Mutating a minibinder against an organic hydroperoxide resistance regulator

The target is the organic hydroperoxide resistance transcriptional regulator from Actinomycetes: MRYLHGVTDALALDAQLCFALYSASRATTAAYRPLLEPMGLTYPQYVVMLALWEHDGASVRELGDRLALDSGTLSPLLKRIESLGLITRRRDSADERRVGIHLTDAGRALREQALPVPECIARQSGLTAEEGAQFVHLLRRVATSLRAQPDNTHPDTPHPDTPHPDTTEEPR

The starting binder is a 76-residue miniprotein: MSIERLEKILEEIKALIRIAINMIKSGDTNTEKFSDVANRTSRAAQESDDIEIMLLVDAILAKLLDEFEEKKREKQ

Predicted structure:
């Protein structure tokens, strides 16, 4: 195994999955802005609408599970989307503790304006259709794997097999 | 995003939130006006390209909407 002897740093920013995801997320969000502005949506509002176009009538809990958002984040977001006239919140007649999130006629109609957005983003990404599908698959696998950890304090600790043999620091 | 651009975005958000707060304090219950101010605030947050800023602004606006709706109910 050829690596890391004083030339390559395992902590190098460009090697970090977390920074790559953060950077790509910000660039992606910026690319959405001109596409979402005519629709009157911010990016997180758009993502909620995507989930509701899949599942009109979803509960807050179902949306939170689908979007990996806690209720403290999701509830204000839904209230804002409701104030835009795109959804209503209705108690289930069979179970009054369940609140369903329902598209209005305006919320359903907005879907038509959203149809070209995924293709525009895919084109701007510079990825082929195959690369895009592979990328989405890998991202979903990572998210699923990290969420499946039953306890965030799990005792697994990495054991570096090859400590750096030379740690020379230069003052700056 | 430059610090100068961030500063301009935050100043715009602040100014718009102040307008919404002033409507609530003065008892101005004009729903169309409040909605316009809220939508402009969300649009300013969108210009940051930062999801956390967008979420924060939506949380603030949700609280202000609750206050605004309470004022409307009190005047009816």
């Amino acid at each position: 195994m050829r690596y890391l002897h004083g030339v390559t740093d395992a902590l190098a920013l460009d090697a970090q999955l977390c920074f790559a995801l953060y950077s790509a997320s910000r660039a992606t969000t910026a690319a959405y802005r001109p596409l979402l502005e005519p629709m009157g949506l911010t990016y997180p509002q758009y993502v909620v609408m995507l989930a509701l176009w899949e599942h009109d009538g979803a509960s807050v809990r179902e949306l939170g599970d689908r979007l990996a958002l806690d209720s403290g984040t999701l509830s204000p977001l839904l209230k804002r989307i409701e104030s835009l006239g795109l959804i209503t919140r209705r108690r289930d007649s069979a179970d009054e503790r369940r609140v369903g999130i329902h598209l209005t006629d305006a919320g359903r109609a907005l879907r038509e304006q959203a149809l070209p957005v995924p293709e525009c983003i895919a084109r701007q990404s510079g990825l082929t259709a195959e690369e895009g599908a592979q990328f989405v698959h890998l991202l979903r696998r990572v998210a699923t794997s990290l969420r499946a950890q039953p306890d965030n304090t799990h005792p697994d600790t990495p054991h570096p097999d090859t400590p750096h043999p030379d740690t020379t620091e230069e003052p700056r | 995003m430059s610090i100068e651009r961030l500063e301009k975005i935050l100043e715009e958000i602040k100014a718009l939130i102040r307008i919404a707060i002033n409507m609530i304090k003065s008892g101005d219950t004009n729903t169309e006006k409040f909605s316009d101010v809220a939508n402009r605030t969300s649009r300013a947050a969108q210009e940051s390209d930062d999801i956390e800023i967008m979420l924060l602004v939506d949380a603030i606006l949700a609280k202000l909407l609750d206050e605004f709706e309470e004022k409307k109910r009190e005047k009816q």

The site is largely helical, with the target's Y43 and P44 in the middle, A30 and R33 on one side, and P76, K79 and R80 on the other. The binder meets it mainly with its second and third helices and the loop between them. All structures and binding effects here are computed predictions, not laboratory measurements.

Round 1 tries Q46→F/E52→D/A59→K. In the binder's second helix, Q46 lies against target R33 and T42 and hydrogen-bonds to the Y43 backbone. In the third, E52 has no steady contact and A59 touches target P76. Introduced together, the mutations give improved predicted affinity, and this becomes the running best. F46 nestles among target Y32, R33, L36, L41, T42 and Y43, while D52 stays free and K59 still touches P76. Burying a ring in that largely nonpolar pocket probably helps, though its effect is not isolated.

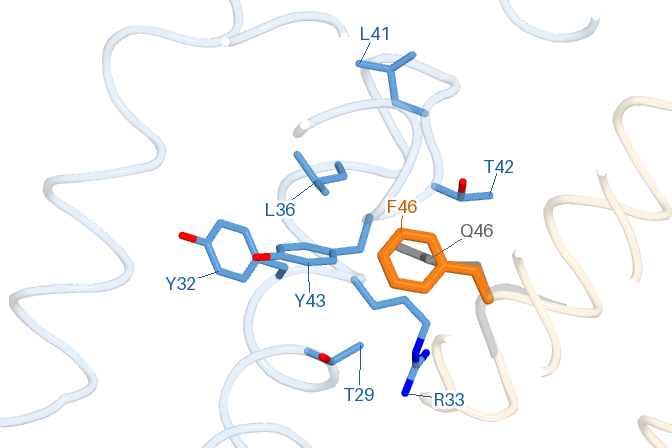
Q46→F among target Y32, R33, L36, L41, T42 and Y43, with the old side chain gray, the new one orange and target residues blue. Dashes in these pictures mark polar contacts in a single prediction; the description keeps to bonds found in a majority of the models.

Round 2 makes L55→E, replacing a third-helix leucine that rests on target P44, T73 and L77. Assuming the binder acquires it, the complex is predicted to be far less stable. No reliable binding arrangement emerges, probably because a carboxylate is costly to bury on this mostly nonpolar patch.

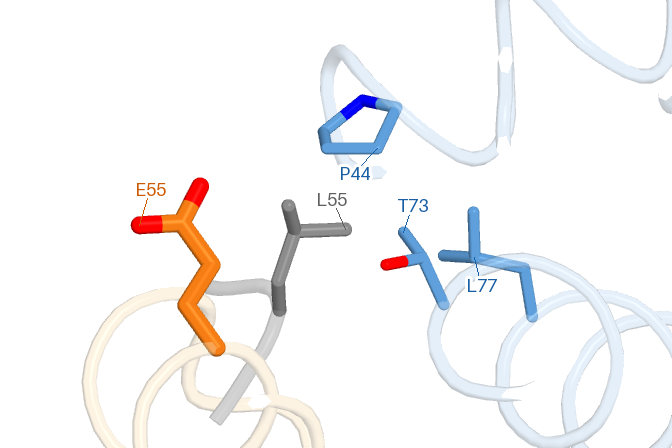
L55→E beside target P44, T73 and L77.

Round 3 pairs D52→G/D66→P in the third helix. D52 is free of the target, while D66 forms a salt bridge with target K79. With these introduced, predicted affinity falls sharply. Neither new residue makes steady contact, and binder L65 also loses K79. Glycine and proline both tend to destabilize helices, which may compound the loss of the bridge.

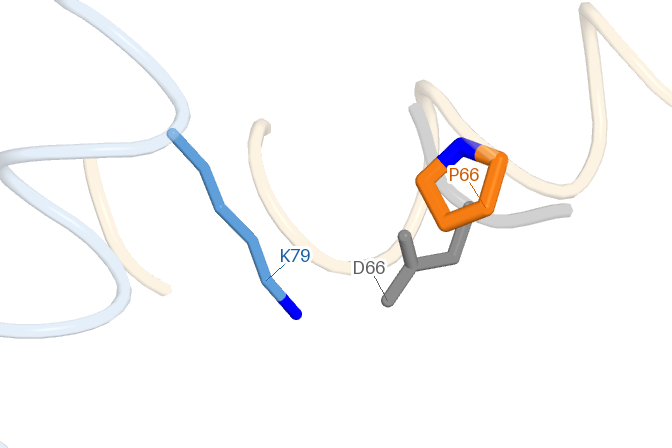
D66→P beside target K79.

Round 4 tests D49→N/I51→L/K59→F. The loop residue D49 touches target A30 and pairs with R33, I51 leans on target Y43, and K59 on P76. The predicted annotation is strongly affinity-reducing. N49 trades the salt bridge for a hydrogen bond, L51 shifts to target P44, and F59 stays on P76. The lost charge pair and altered packing are both plausible causes.

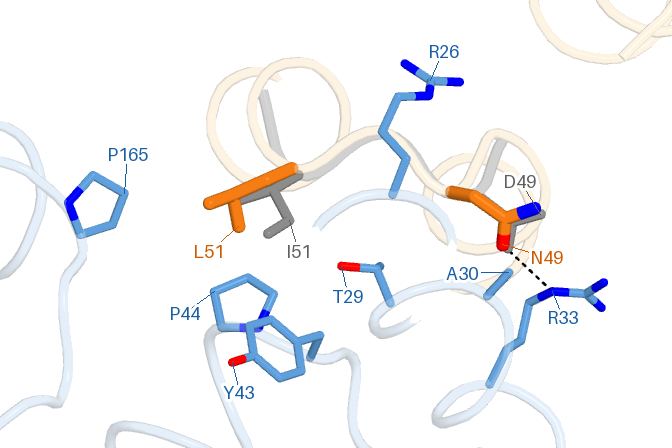
D49→N and I51→L near target A30, R33, Y43 and P44.

Round 5 brings S35→Q/R43→A to the second helix, where S35 has no steady contact and R43 only grazes target E37. With them, the binder is predicted to grip better, and both are carried forward. Q35 reaches target S83, and A43 makes no steady contact. The longer glutamine may help, as may removing a positive charge near an arginine-rich site.

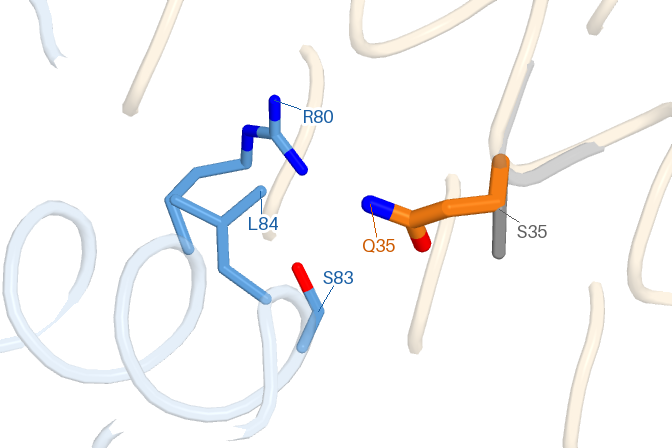
S35→Q near target R80, S83 and L84.

Round 6 makes L65→I, at a third-helix position touching target K79. Introduced into the binder, it leaves predicted affinity about the same, and the running best stands. I65 moves to target R80 and S83, and the binder's A38 backbone gains a hydrogen bond to R80. Meanwhile binder Q35 loses S83, K59 loses T73, and D58 loses its salt bridge to R80. The gains and losses seem to cancel.

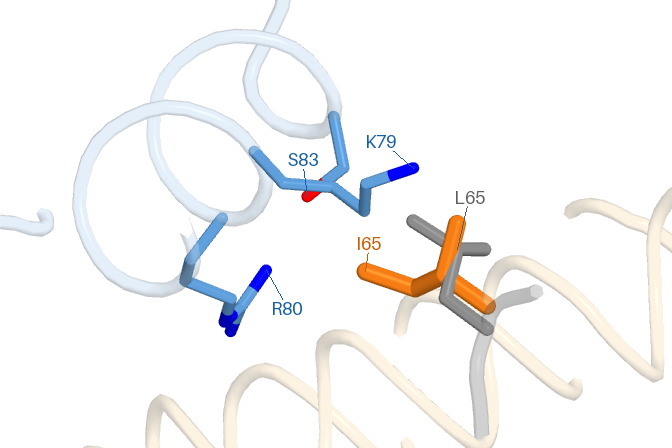
L65→I near target K79, R80 and S83.

Round 7 combines Q35→L/E47→W/A62→W. Q35 touches target S83, E47 in the second helix brushes R33, and A62 in the third sits against P76 and K79. Assuming the binder acquires all three, the modelled complex is much less stable. It has no dependable pose. Tryptophan may simply not fit where alanine lay so close to the target helix.

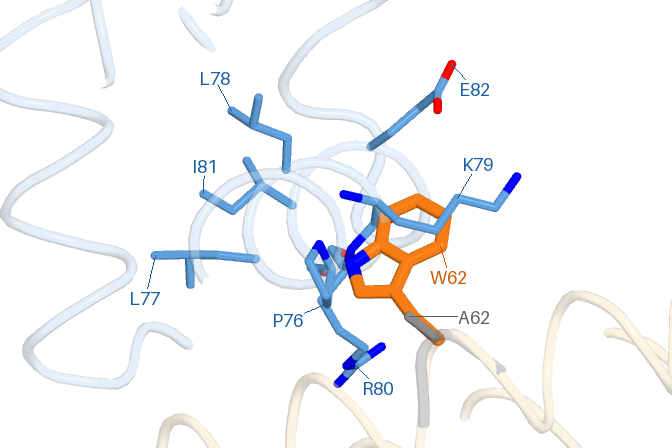
A62→W overlaid on the earlier pose, near target P76, K79 and R80.

Round 8 tries Q35→Y/I51→K, changing the residues that touch target S83 and Y43, respectively. With these introduced, computed affinity drops steeply. The binder cannot be placed with confidence. A charged lysine probably suits the Y43 ring less well than isoleucine does, although the bulky Y35 could also interfere.

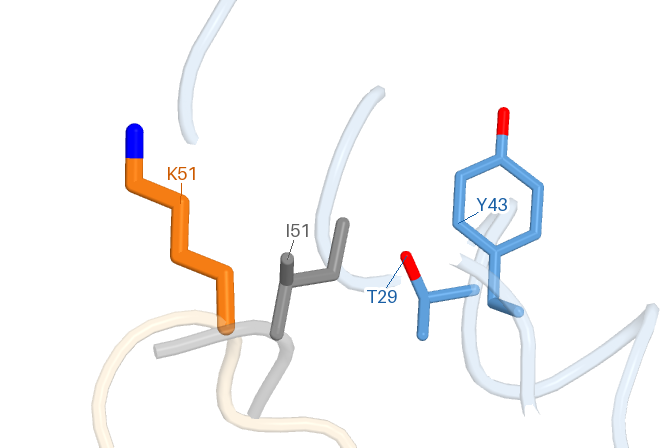
I51→K overlaid on the earlier pose, near target T29 and Y43.

Round 9 tests A38→Q/E47→W, at second-helix positions that just reach target R80 and R33, respectively. The pair is predicted to be strongly affinity-reducing. Q38 still only grazes R80, W47 lies against R33, and binder Q35 loses S83. These modest changes do not explain so large a drop.

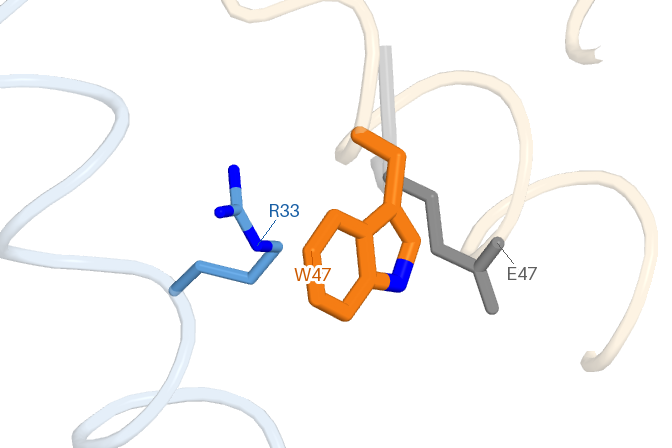
E47→W beside target R33.

Round 10 makes F46→Y/D49→E/D58→E. F46 fills the pocket by target L36 and L41. D49 pairs with R33 and bonds through its backbone to R26, while D58, in the third helix, bonds to Q45 and pairs with R80. With these mutations, the binder is expected to grip worse. Y46 hydrogen-bonds to the target backbone at T29 and R33 but loses L41. E49 keeps only A30, whereas E58 retains both partners and adds L77. The loop's lost bonds may outweigh the gains.

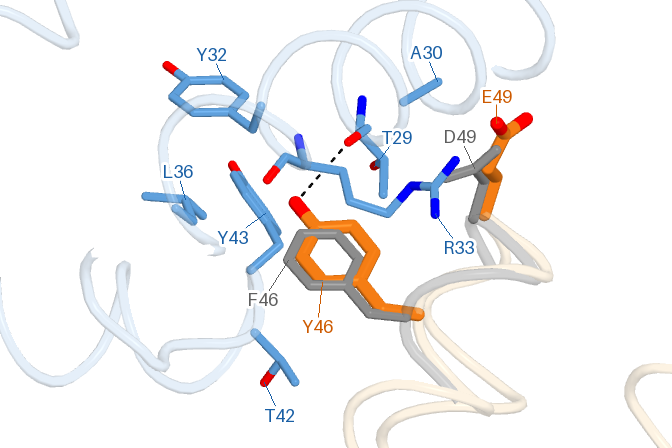
F46→Y and D49→E near target T29, A30, R33, L36 and Y43.

Round 11 tries E47→Q, at the glutamate that skims target R33. Introduced alone, it gives a predicted affinity that is roughly conserved, and it is not kept. Q47 lies along R33 and hydrogen-bonds to it and to target E37. Such exposed bonds may be worth little more than the bonds to water they replace.

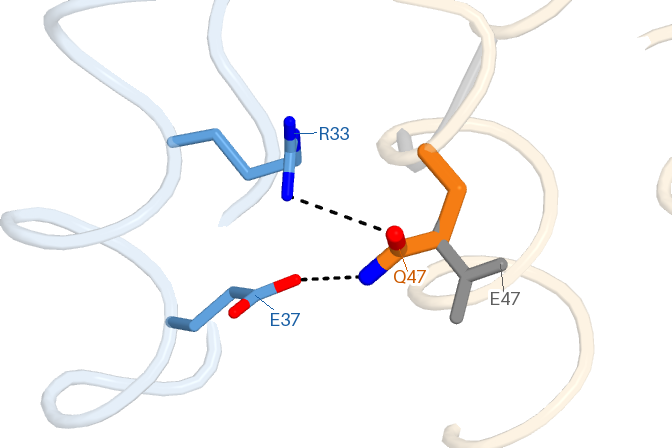
E47→Q near target R33 and E37.

Round 12 makes L56→Q, at a third-helix position with no steady target contact. Assuming the binder acquires it, the complex is predicted to be more stable, and this becomes the running best. Q56 makes no steady contact either, but binder F46 regains target Y32, which had slipped away, and the S48 backbone bonds to target R26. The benefit appears indirect, perhaps a subtle reseating of the helices.

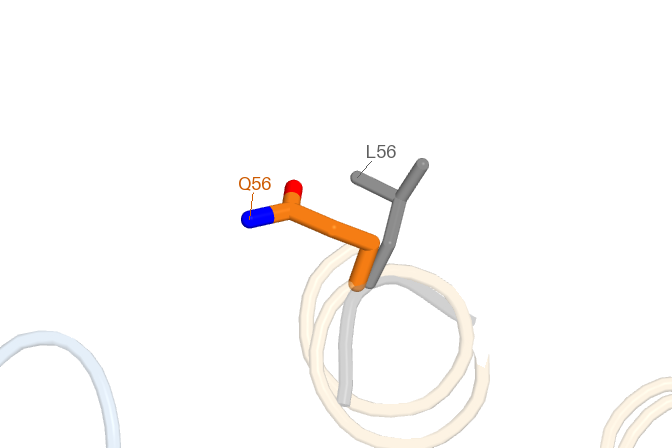
L56→Q, with no target residue close enough to be drawn.

Round 13 tests S48→K/D49→L, where the second helix runs into the loop. Both backbones bond to target R26, and D49 also meets A30 and R33. With these introduced, predicted affinity falls a long way. No trustworthy pose is found. Removing an acid and adding a base beside two arginines is likely unfavorable.

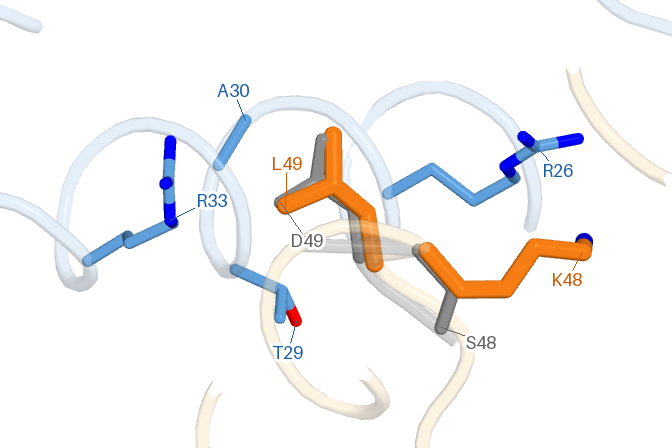
S48→K and D49→L near target R26, A30 and R33.

Round 14 tries L55→K, returning to the leucine on target P44 and T73. Its predicted annotation is severely affinity-reducing. As with glutamate, the binder has no well-defined placement. Since both charges fare badly, this position seems to need a nonpolar side chain.

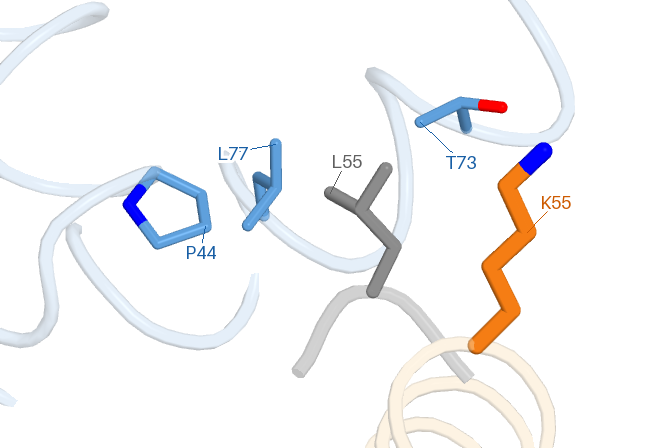
L55→K beside target P44, T73 and L77.

Round 15 combines N39→S/I51→V/M54→N. N39, in the second helix, hydrogen-bonds to target R80, while I51 and M54, in the third, cover Y43 and P44. With these, the binder is predicted to grip far worse. V51 and N54 keep their partners, but S39 loses the bond. Binder S42 also loses its bond to R80, and F46 loses Y32. The three shorter side chains probably leave a looser interface.

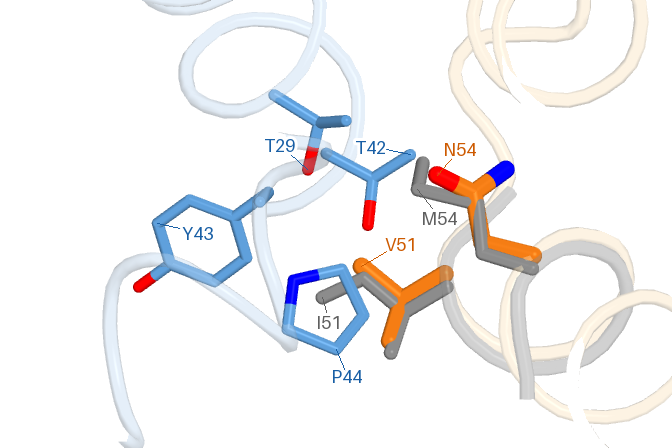
I51→V and M54→N near target T42, Y43 and P44.

Round 16 tries Q35→F/I51→N/D58→F. Q35 now only skims target R80, S83 and L84, I51 rests on Y43, and D58 bonds to Q45 and R80. Introduced together, the mutations badly compromise predicted affinity. No convincing pose results. Phenylalanine cannot make the aspartate's polar bonds, and asparagine offers Y43 little nonpolar surface, so either could contribute.

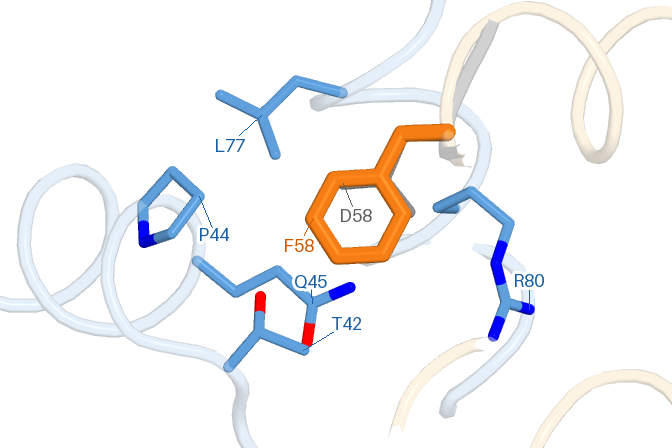
D58→F overlaid on the earlier pose, near target P44, Q45, L77 and R80.

Round 17 tests D58→E/D66→K/K75→R in the third helix. D58 engages target Q45 and R80, D66 pairs with K79, and K75 has no steady contact. Assuming the binder acquires them, the complex is expected to be less stable. E58 keeps both bonds and adds L77, R75 stays free, and K66 hardly reaches K79, which pairs with binder E69 instead. Charge reversal is a likely cause, though E58 may contribute, having also appeared in round 10.

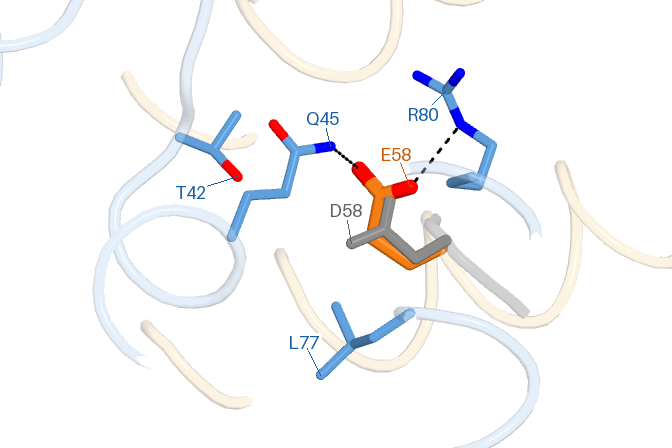
D58→E near target Q45, L77 and R80.

The overall best is the round 12 design, carrying S35→Q/R43→A/Q46→F/E52→D/L56→Q/A59→K. It is predicted to bind far better than the start, with a confidently modelled interface: MSIERLEKILEEIKALIRIAINMIKSGDTNTEKFQDVANRTSAAAFESDDIDIMLQVDKILAKLLDEFEEKKREKQ

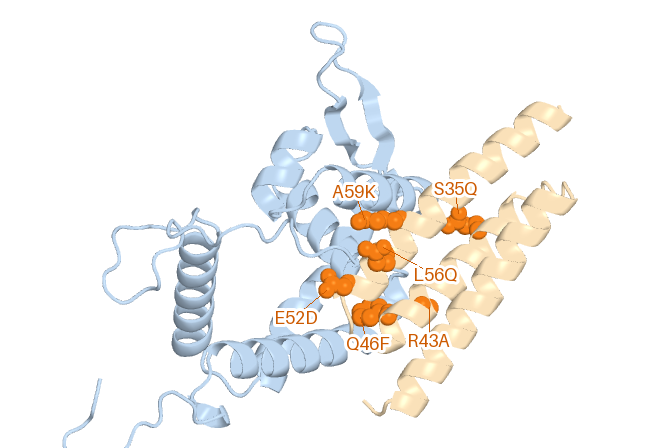
The final complex, with the target pale blue, the binder pale orange and side chains that differ from the start as orange spheres.

For this target, the predictions favor a nonpolar center flanked by acids. In the center, binder F46 fills the pocket around target Y32, L36 and L41, while I51, M54 and L55 cover target Y43, P44 and T73. On the flanks, binder D49, D58 and D66 pair with target R33, R80 and K79, respectively. Binder N39 and S42 add hydrogen bonds to R80, and the backbone at 48 and 49 holds target R26. A small residue seems to suit position 62, and a polar one is preferred to leucine at 56.

The clearest thing to avoid is a charge at binder position 55. Combined mutations also argue, less directly, against polar or smaller residues at 51 and 54, bulk at 62, tryptophan at 47, helix breakers in the third helix, and removing or lengthening the three aspartates. Extra contacts at the rim, as with Q47, need not improve predicted binding.